Interviewer: The target is an antibiotic biosynthesis monooxygenase from Gammaproteobacteria: MLAISARIEVASKDIAAYIAAAQSIIEPTHAEPGCHLYAIAVDINLPNVIWITEQWENDDALLAHLAMPHIAEFMAFCGTVEITDMNVIRYDLSAVGPLVLPEA

The starting nanobody is: QVQLQESGGGLVQPGGSLRLSCAASGFIDDNSILSWVRQAPGEGREWVSAIQGINGGAYYADSVKGRFTIARDNVKNTLYLLMDSLKSDDTAVYYCARIRYWIGLSSEFKIWGQGTQVTVSS

Co-folded model of the target and the binder:
Amino acid sequence: MLAISARIEVASKDIAAYIAAAQSIIEPTHAEPGCHLYAIAVDINLPNVIWITEQWENDDALLAHLAMPHIAEFMAFCGTVEITDMNVIRYDLSAVGPLVLPEA
Amino acid sequence: QVQLQESGGGLVQPGGSLRLSCAASGFIDDNSILSWVRQAPGEGREWVSAIQGINGGAYYADSVKGRFTIARDNVKNTLYLLMDSLKSDDTAVYYCARIRYWIGLSSEFKIWGQGTQVTVSS
């Protein structure tokens, strides 16, 4: 199991077009085998900053996702907008479950 | 660092054909998408075609499906766009781009060529 956290900063002139294109990939991504979580959010303090949170069954599921037509088309669309910053982090997960707080 | 240089543009009659080339200097890894993007005068940029590094999968905008073919020569490190059945609406500057979708540095996310002019007129 792995998780992805991406922070994407888009030029203000392009953010509306980016959001519209990004909305189109959510439902097809949820239908992909091995997709456990795929969520795209606008930062509540920075309206031109996008956060993407993902969880994938394994590397094979993630690689298949990156090969999907809807992702390839979305990434080609991203070539037409100005991305001013991008940070994409992978987490290898030893366990996934509800939050359980440590005992005090 | 990767640099991209387009060539092969020109003036062509409607129904004609052109082949655009994009020479890359430097390594293009499997995590990259190579694409063609065009911009007509007074208009925004439109992606035209893309090819994935990882599997060679080719994708096309609806406006060019069936008329354009994207191809990559990994030995020559060159991207091609074969354009057939050209229409006046295809008139634009054509750019090639490299897009990486897992990189943590914005300066490496997208690298852009200088563009080559395609003009379709009778």

All structures and changes in binding here are computed predictions, not measurements.

Numbering sequentially along each chain, what does Ile103Ala in the binder's CDR3 do?

Designer: It is predicted to boost binding. Isoleucine only grazes the target's Met86 and Val88, and alanine still grazes Met86, so the larger side chain probably contributes little. This mutant becomes the parent sequence, on which further mutations are made and judged.

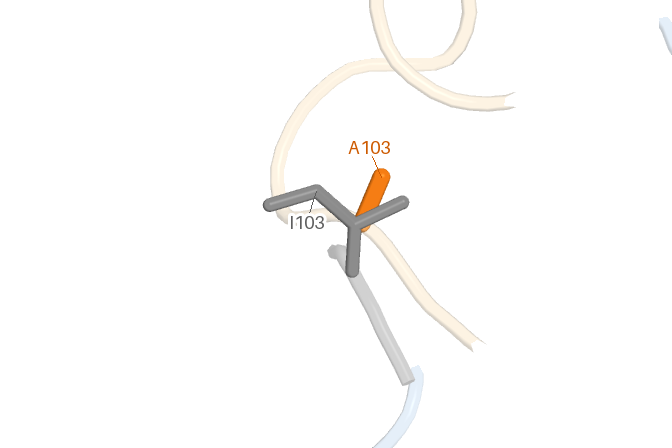
Ile103Ala, with the old side chain gray and the new one orange; target residues, blue in close-ups, are too distant to appear here. These views use one predicted model apiece and draw its polar contacts as dashes; a bond that most other predictions lack is treated as absent in the text.

Interviewer: What about Gln52Ile in CDR2 with Lys110Leu in CDR3?

Designer: That mutant ranks far lower. In the parent, Gln52 hydrogen-bonds to the target backbone at Leu66, and Lys110 does so at Gly79 and Val81. Neither replacement side chain can form hydrogen bonds, which may explain the drop, but the mutant has no reliable modelled position to inspect.

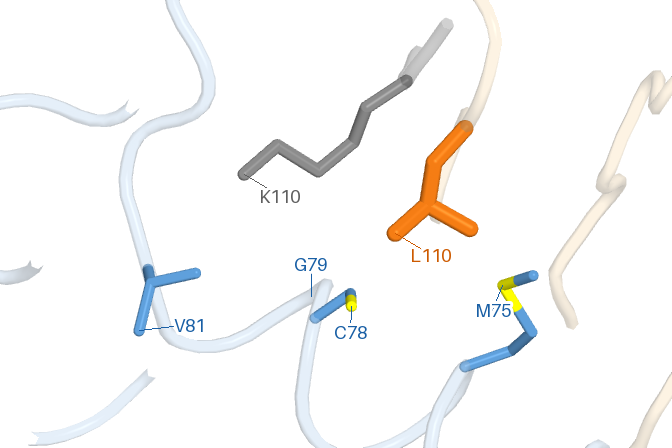
Lys110Leu beside the target's Met75, Cys78, Gly79 and Val81.

Interviewer: And Leu105Ser with Ser106Val, both in CDR3?

Designer: The pair is predicted to stabilize the complex, and both join the parent sequence. Position 105 makes no lasting target contact either way. Ser106 hydrogen-bonds to the backbone of target Thr84 and rests against Asp85, whereas valine lies along Ile83, Thr84 and Asp85. Broader packing may outweigh the lost bond, though neither mutation is tested alone.

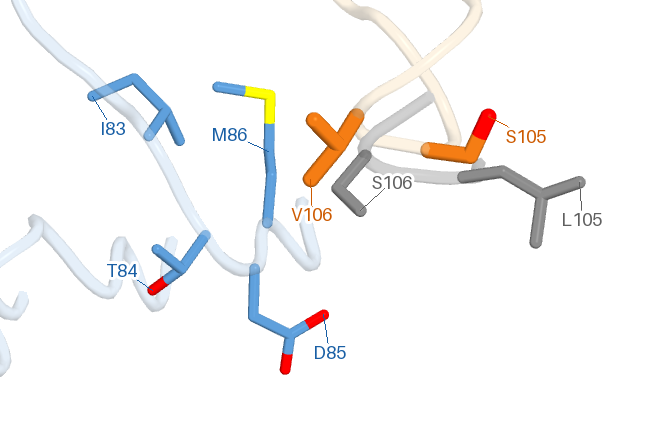
Ser106Val and Leu105Ser with the target's Ile83, Thr84, Asp85 and Met86.

Interviewer: What happens with Tyr59Met in CDR2 and Trp102Phe in CDR3?

Designer: Together they are predicted to diminish binding sharply. The parent's Tyr59 covers Pro69, Ala72 and Glu73 on a target helix, while Trp102 meets target Ile4, Leu62 and Leu66. Smaller side chains may cover these patches less well, but the mutant's placement is too uncertain to tell.

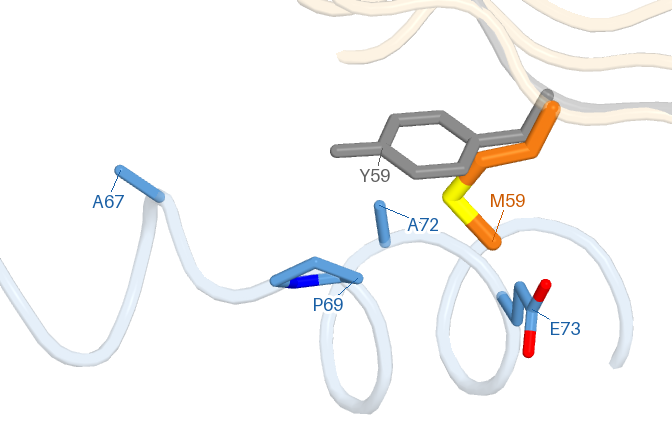
Tyr59Met, overlaid on the parent's pose, near target Ala67, Pro69, Ala72 and Glu73.

Interviewer: How does Gln52Asp fare?

Designer: It is expected to be a weaker binder. Glutamine bonds to the backbone of target Leu66 and sits against Ala67 and Ala72, while aspartate merely brushes Leu66 and Ala67. Like isoleucine, it lacks a side-chain hydrogen-bond donor, which this spot probably needs. New contacts from binder Ile54 and Asn55 do not make up the difference.

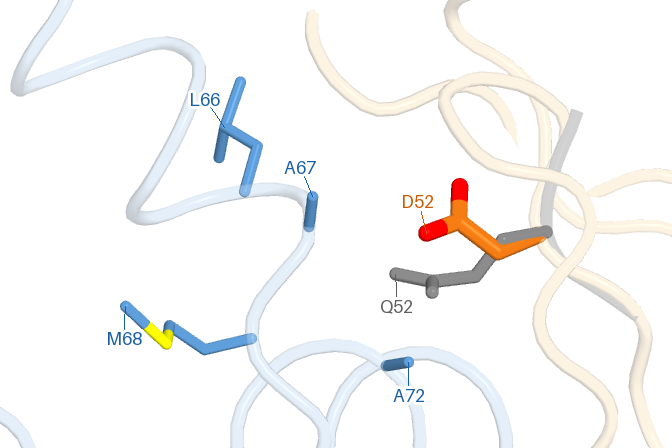
Gln52Asp with the target's Leu66, Ala67, Met68 and Ala72.

Interviewer: And Trp102Tyr?

Designer: It ranks higher and is carried forward. Tyrosine keeps tryptophan's contacts with target Ile4, Leu62 and Leu66, adds Val88 and Glu54, and hydrogen-bonds to that glutamate. A ring tipped with a hydroxyl seems well matched to a mostly hydrophobic site containing an acidic group.

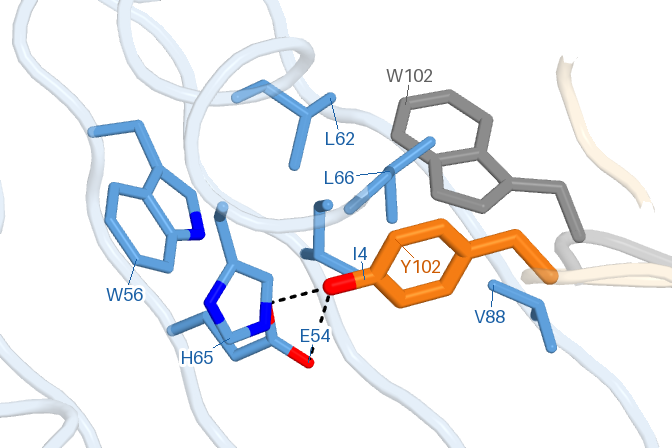
Trp102Tyr among target Ile4, Glu54, Leu62, Leu66 and Val88.

Interviewer: What do Ala103Gly and Lys110Val do together?

Designer: They are predicted to destabilize the complex greatly. In the parent, Ala103 rests on target Met86, and Lys110 bonds to the target backbone at Gly79 and Val81. Glycine may loosen the loop, and valine lacks lysine's reach and amino group. No dependable structure emerges, so both explanations remain guesses.

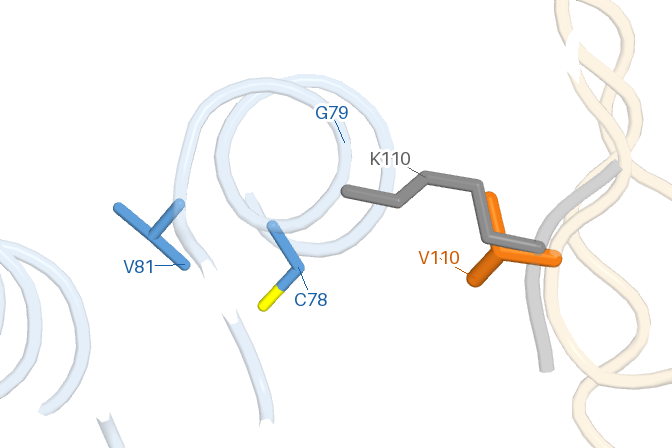
Lys110Val, overlaid on the parent's pose, beside target Cys78, Gly79 and Val81.

Interviewer: Where does Tyr102Met rank?

Designer: Far lower than the parent. Methionine only skims target Ile4, Leu62 and Leu66, losing the Val88 contact and the bond to Glu54. Hydrophobicity alone appears insufficient here.

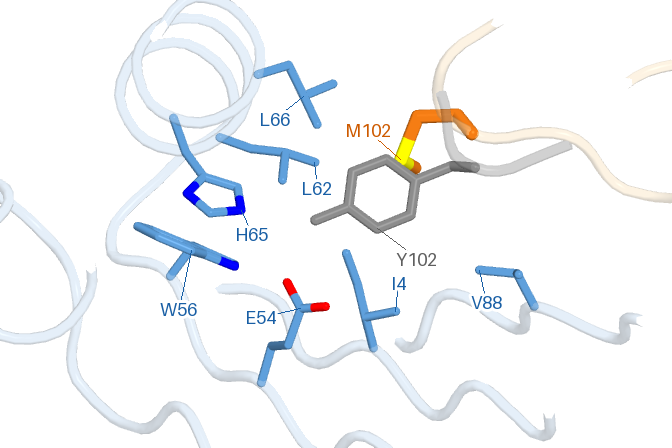
Tyr102Met among target Ile4, Glu54, Leu62, Leu66 and Val88.

Interviewer: How about Ala50Val in CDR2 with Phe109Arg in CDR3?

Designer: That combination is predicted to diminish binding. Valine sits more fully against target Ala76 than alanine does. Arginine keeps phenylalanine's contacts with target Ile83 and Met86 but loses Cys78. A charge on this nonpolar patch is a plausible cost, although binder Ile33, Trp47 and Lys110 also lose some packing.

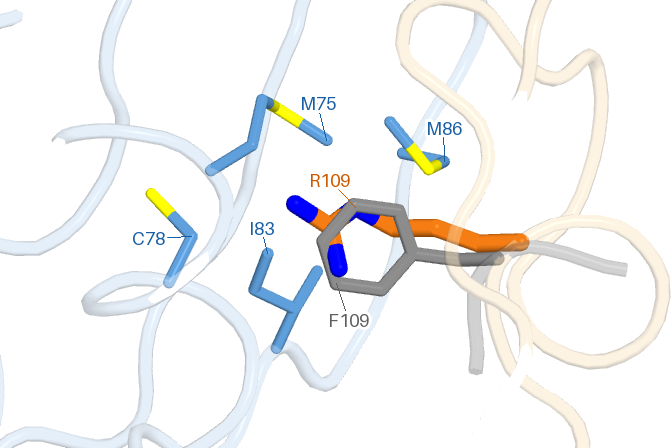
Phe109Arg with the target's Met75, Cys78, Ile83 and Met86.

Interviewer: And Ala50Val with Tyr59Phe?

Designer: This mutant ranks about level, so the parent sequence stays. Valine again settles on target Ala76, while phenylalanine retains target Pro69 and Ala72 but loses Glu73. Both mutations may be neutral, or they may offset each other. The result makes Phe109Arg the likelier cause of the previous drop.

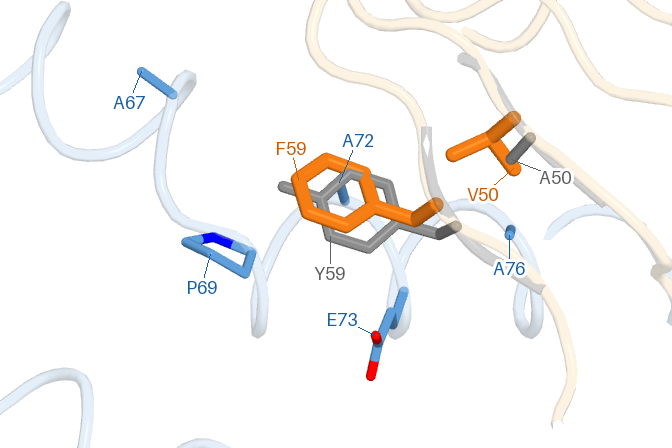
Tyr59Phe and Ala50Val near target Pro69, Ala72, Glu73 and Ala76.

Interviewer: What does Tyr102Thr give?

Designer: A much weaker binder is expected. Of tyrosine's target contacts, only a faint touch on Leu66 survives. Threonine also has a hydroxyl, but is probably too short to bring it to Glu54 or fill the site.

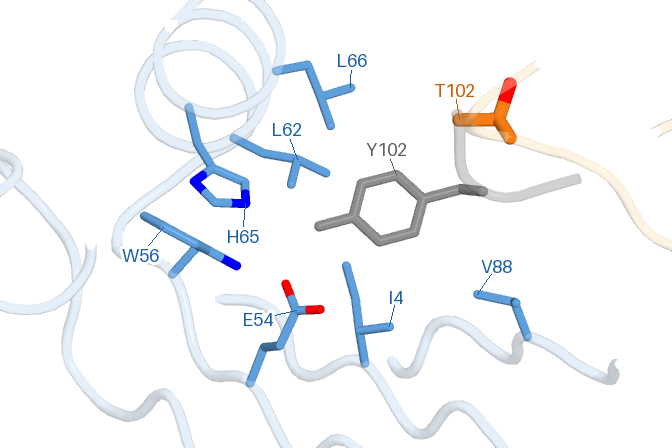
Tyr102Thr among target Ile4, Glu54, Leu62, Leu66 and Val88.

Interviewer: What about Ile99Thr and Phe109Gly, both in CDR3?

Designer: They are predicted to destabilize the complex severely. Threonine keeps isoleucine's contact with target Met75 but loses Gly79. Glycine gives up target Cys78 and Ile83 and hardly reaches Met86. Binder Lys110 also loses its bond to the Gly79 backbone. Removing so much hydrophobic surface is the likely cause, though each mutation's share is unknown.

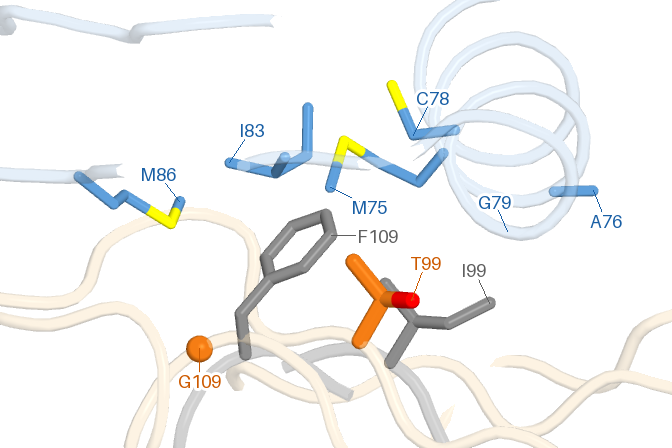
Phe109Gly and Ile99Thr with target Met75, Cys78, Gly79, Ile83 and Met86.

Interviewer: And Tyr101Trp with Tyr102Glu, in the same loop?

Designer: The mutant ranks much lower. Tryptophan keeps the contacts with target Leu66 and Met75 and adds Ile71, but glutamate at 102 holds no stable contact. Loss of that ring, perhaps with repulsion from target Glu54, seems the more probable explanation.

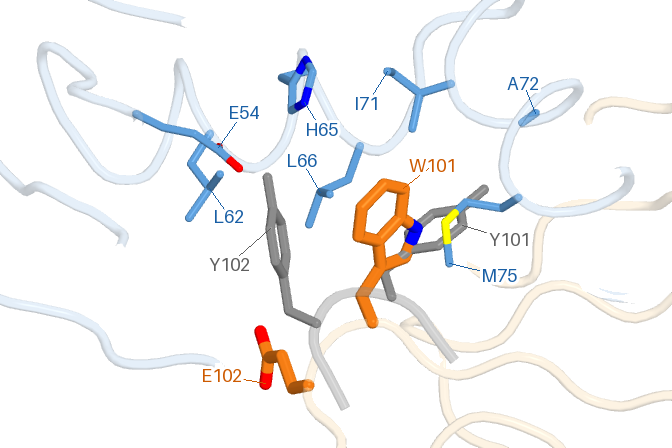
Tyr101Trp and Tyr102Glu near target Glu54, Leu66, Ile71 and Met75.

Interviewer: How do Tyr102His and nearby Gly104Met fare?

Designer: They are predicted to diminish binding greatly. Histidine retains only target Val88, with no bond to Glu54. Methionine also leans on Val88, whereas glycine just brushes Met86. The pair cannot be separated, but the result fits a need for tyrosine's size and reach.

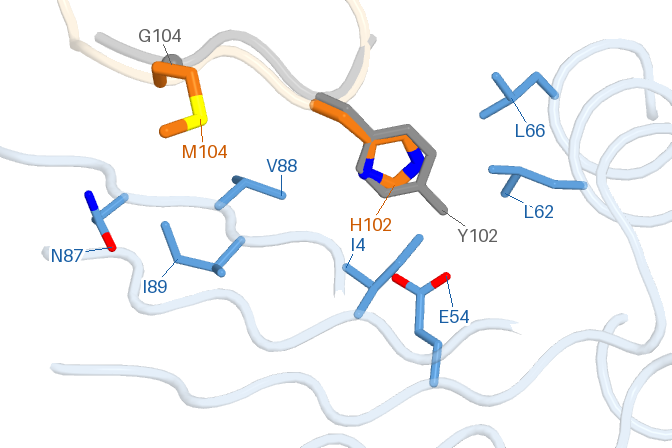
Tyr102His and Gly104Met with target Ile4, Glu54, Leu62, Leu66 and Val88.

Interviewer: What comes of Asn31Arg in CDR1 with Tyr101Pro?

Designer: This mutant is expected to be a stronger binder and becomes the parent sequence. Arginine lies against target Leu63 and Leu66, which asparagine scarcely reaches, probably using its long aliphatic stem. Proline preserves tyrosine's contacts with target Leu66 and Met75. Binder Tyr102 gains a hydrogen bond to target His65, and binder Val106 picks up Ile83. Proline may hold the loop in a favorable shape, but the credit belongs to the pair.

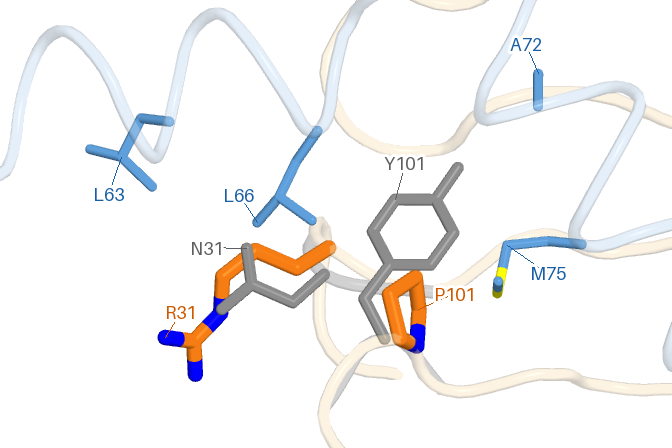
Tyr101Pro and Asn31Arg beside target Leu63, Leu66, Ala72 and Met75.

Interviewer: And Ile54Val in CDR2 with Ala103Phe?

Designer: That ranks far lower. The mutated residues' own contacts do not explain it: position 54 still meets target Ala67, and 103 still grazes Met86 and Val88. Elsewhere, binder Arg31 and Pro101 lose target Leu66, and binder Gln52 loses a bond to the Met68 backbone, suggesting an indirect shift in the loops.

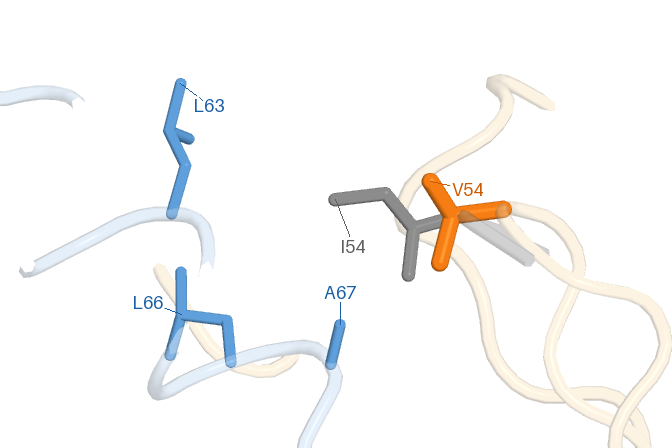
Ile54Val with the target's Leu63, Leu66 and Ala67.

Interviewer: What does Phe109Asn do?

Designer: It is predicted to destabilize the complex. Asparagine keeps target Met86 but loses Cys78 and Ile83. A small polar side chain probably cannot cover this hydrophobic patch as phenylalanine does.

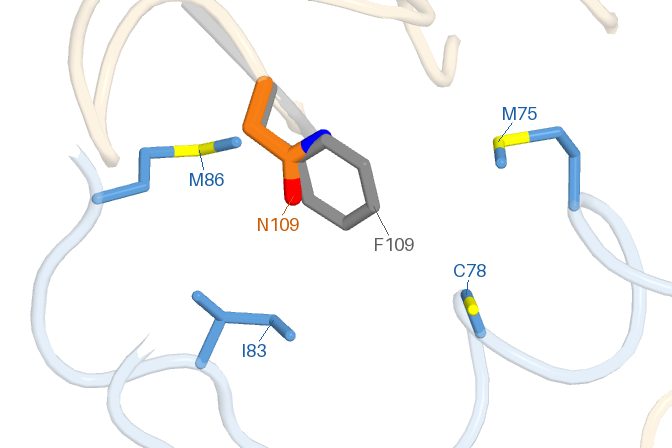
Phe109Asn with the target's Met75, Cys78, Ile83 and Met86.

Interviewer: Which design ranks highest overall?

Designer: The one carrying Asn31Arg, Tyr101Pro, Trp102Tyr, Ile103Ala, Leu105Ser and Ser106Val. It ranks far higher than the start, and its interface is predicted with confidence. Its sequence is: QVQLQESGGGLVQPGGSLRLSCAASGFIDDRSILSWVRQAPGEGREWVSAIQGINGGAYYADSVKGRFTIARDNVKNTLYLLMDSLKSDDTAVYYCARIRPYAGSVSEFKIWGQGTQVTVSS

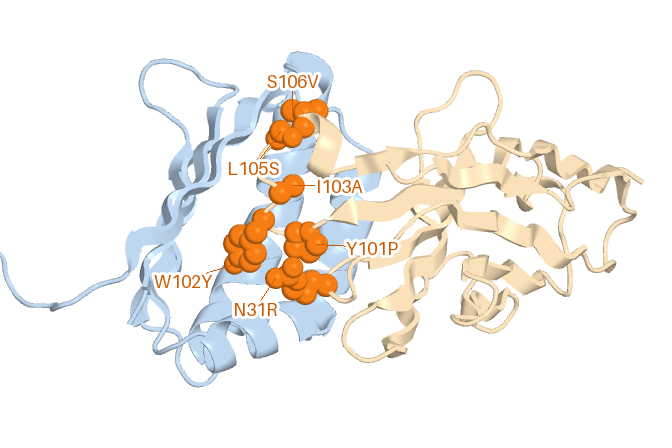
The final complex, with the target pale blue, the binder pale orange and side chains that differ from the start as orange spheres.

Interviewer: What does this target want from a binder?

Designer: The predictions favor hydrophobic coverage with well-placed hydrogen bonds. The clearest preference is tyrosine at binder position 102, nestled among target Ile4, Leu62, Leu66 and Val88 and bonded to Glu54 and His65. They also favor phenylalanine at 109 over target Cys78, Ile83 and Met86, and glutamine at 52 to bond with the target backbone from Leu66 to Met68.

Paired mutations give less direct support for the binder's Lys110 as a backbone hydrogen-bond partner, an aromatic ring at 59, and packing from Arg31, Ile99, Pro101 and Val106. Framework Val37, Arg45 and Trp47 also meet a target helix, but are never varied.

The predictions argue against replacing Tyr102 with a shorter, nonaromatic or acidic residue, putting a small or polar one at 109, or removing the hydrogen-bond donors at 52 and 110.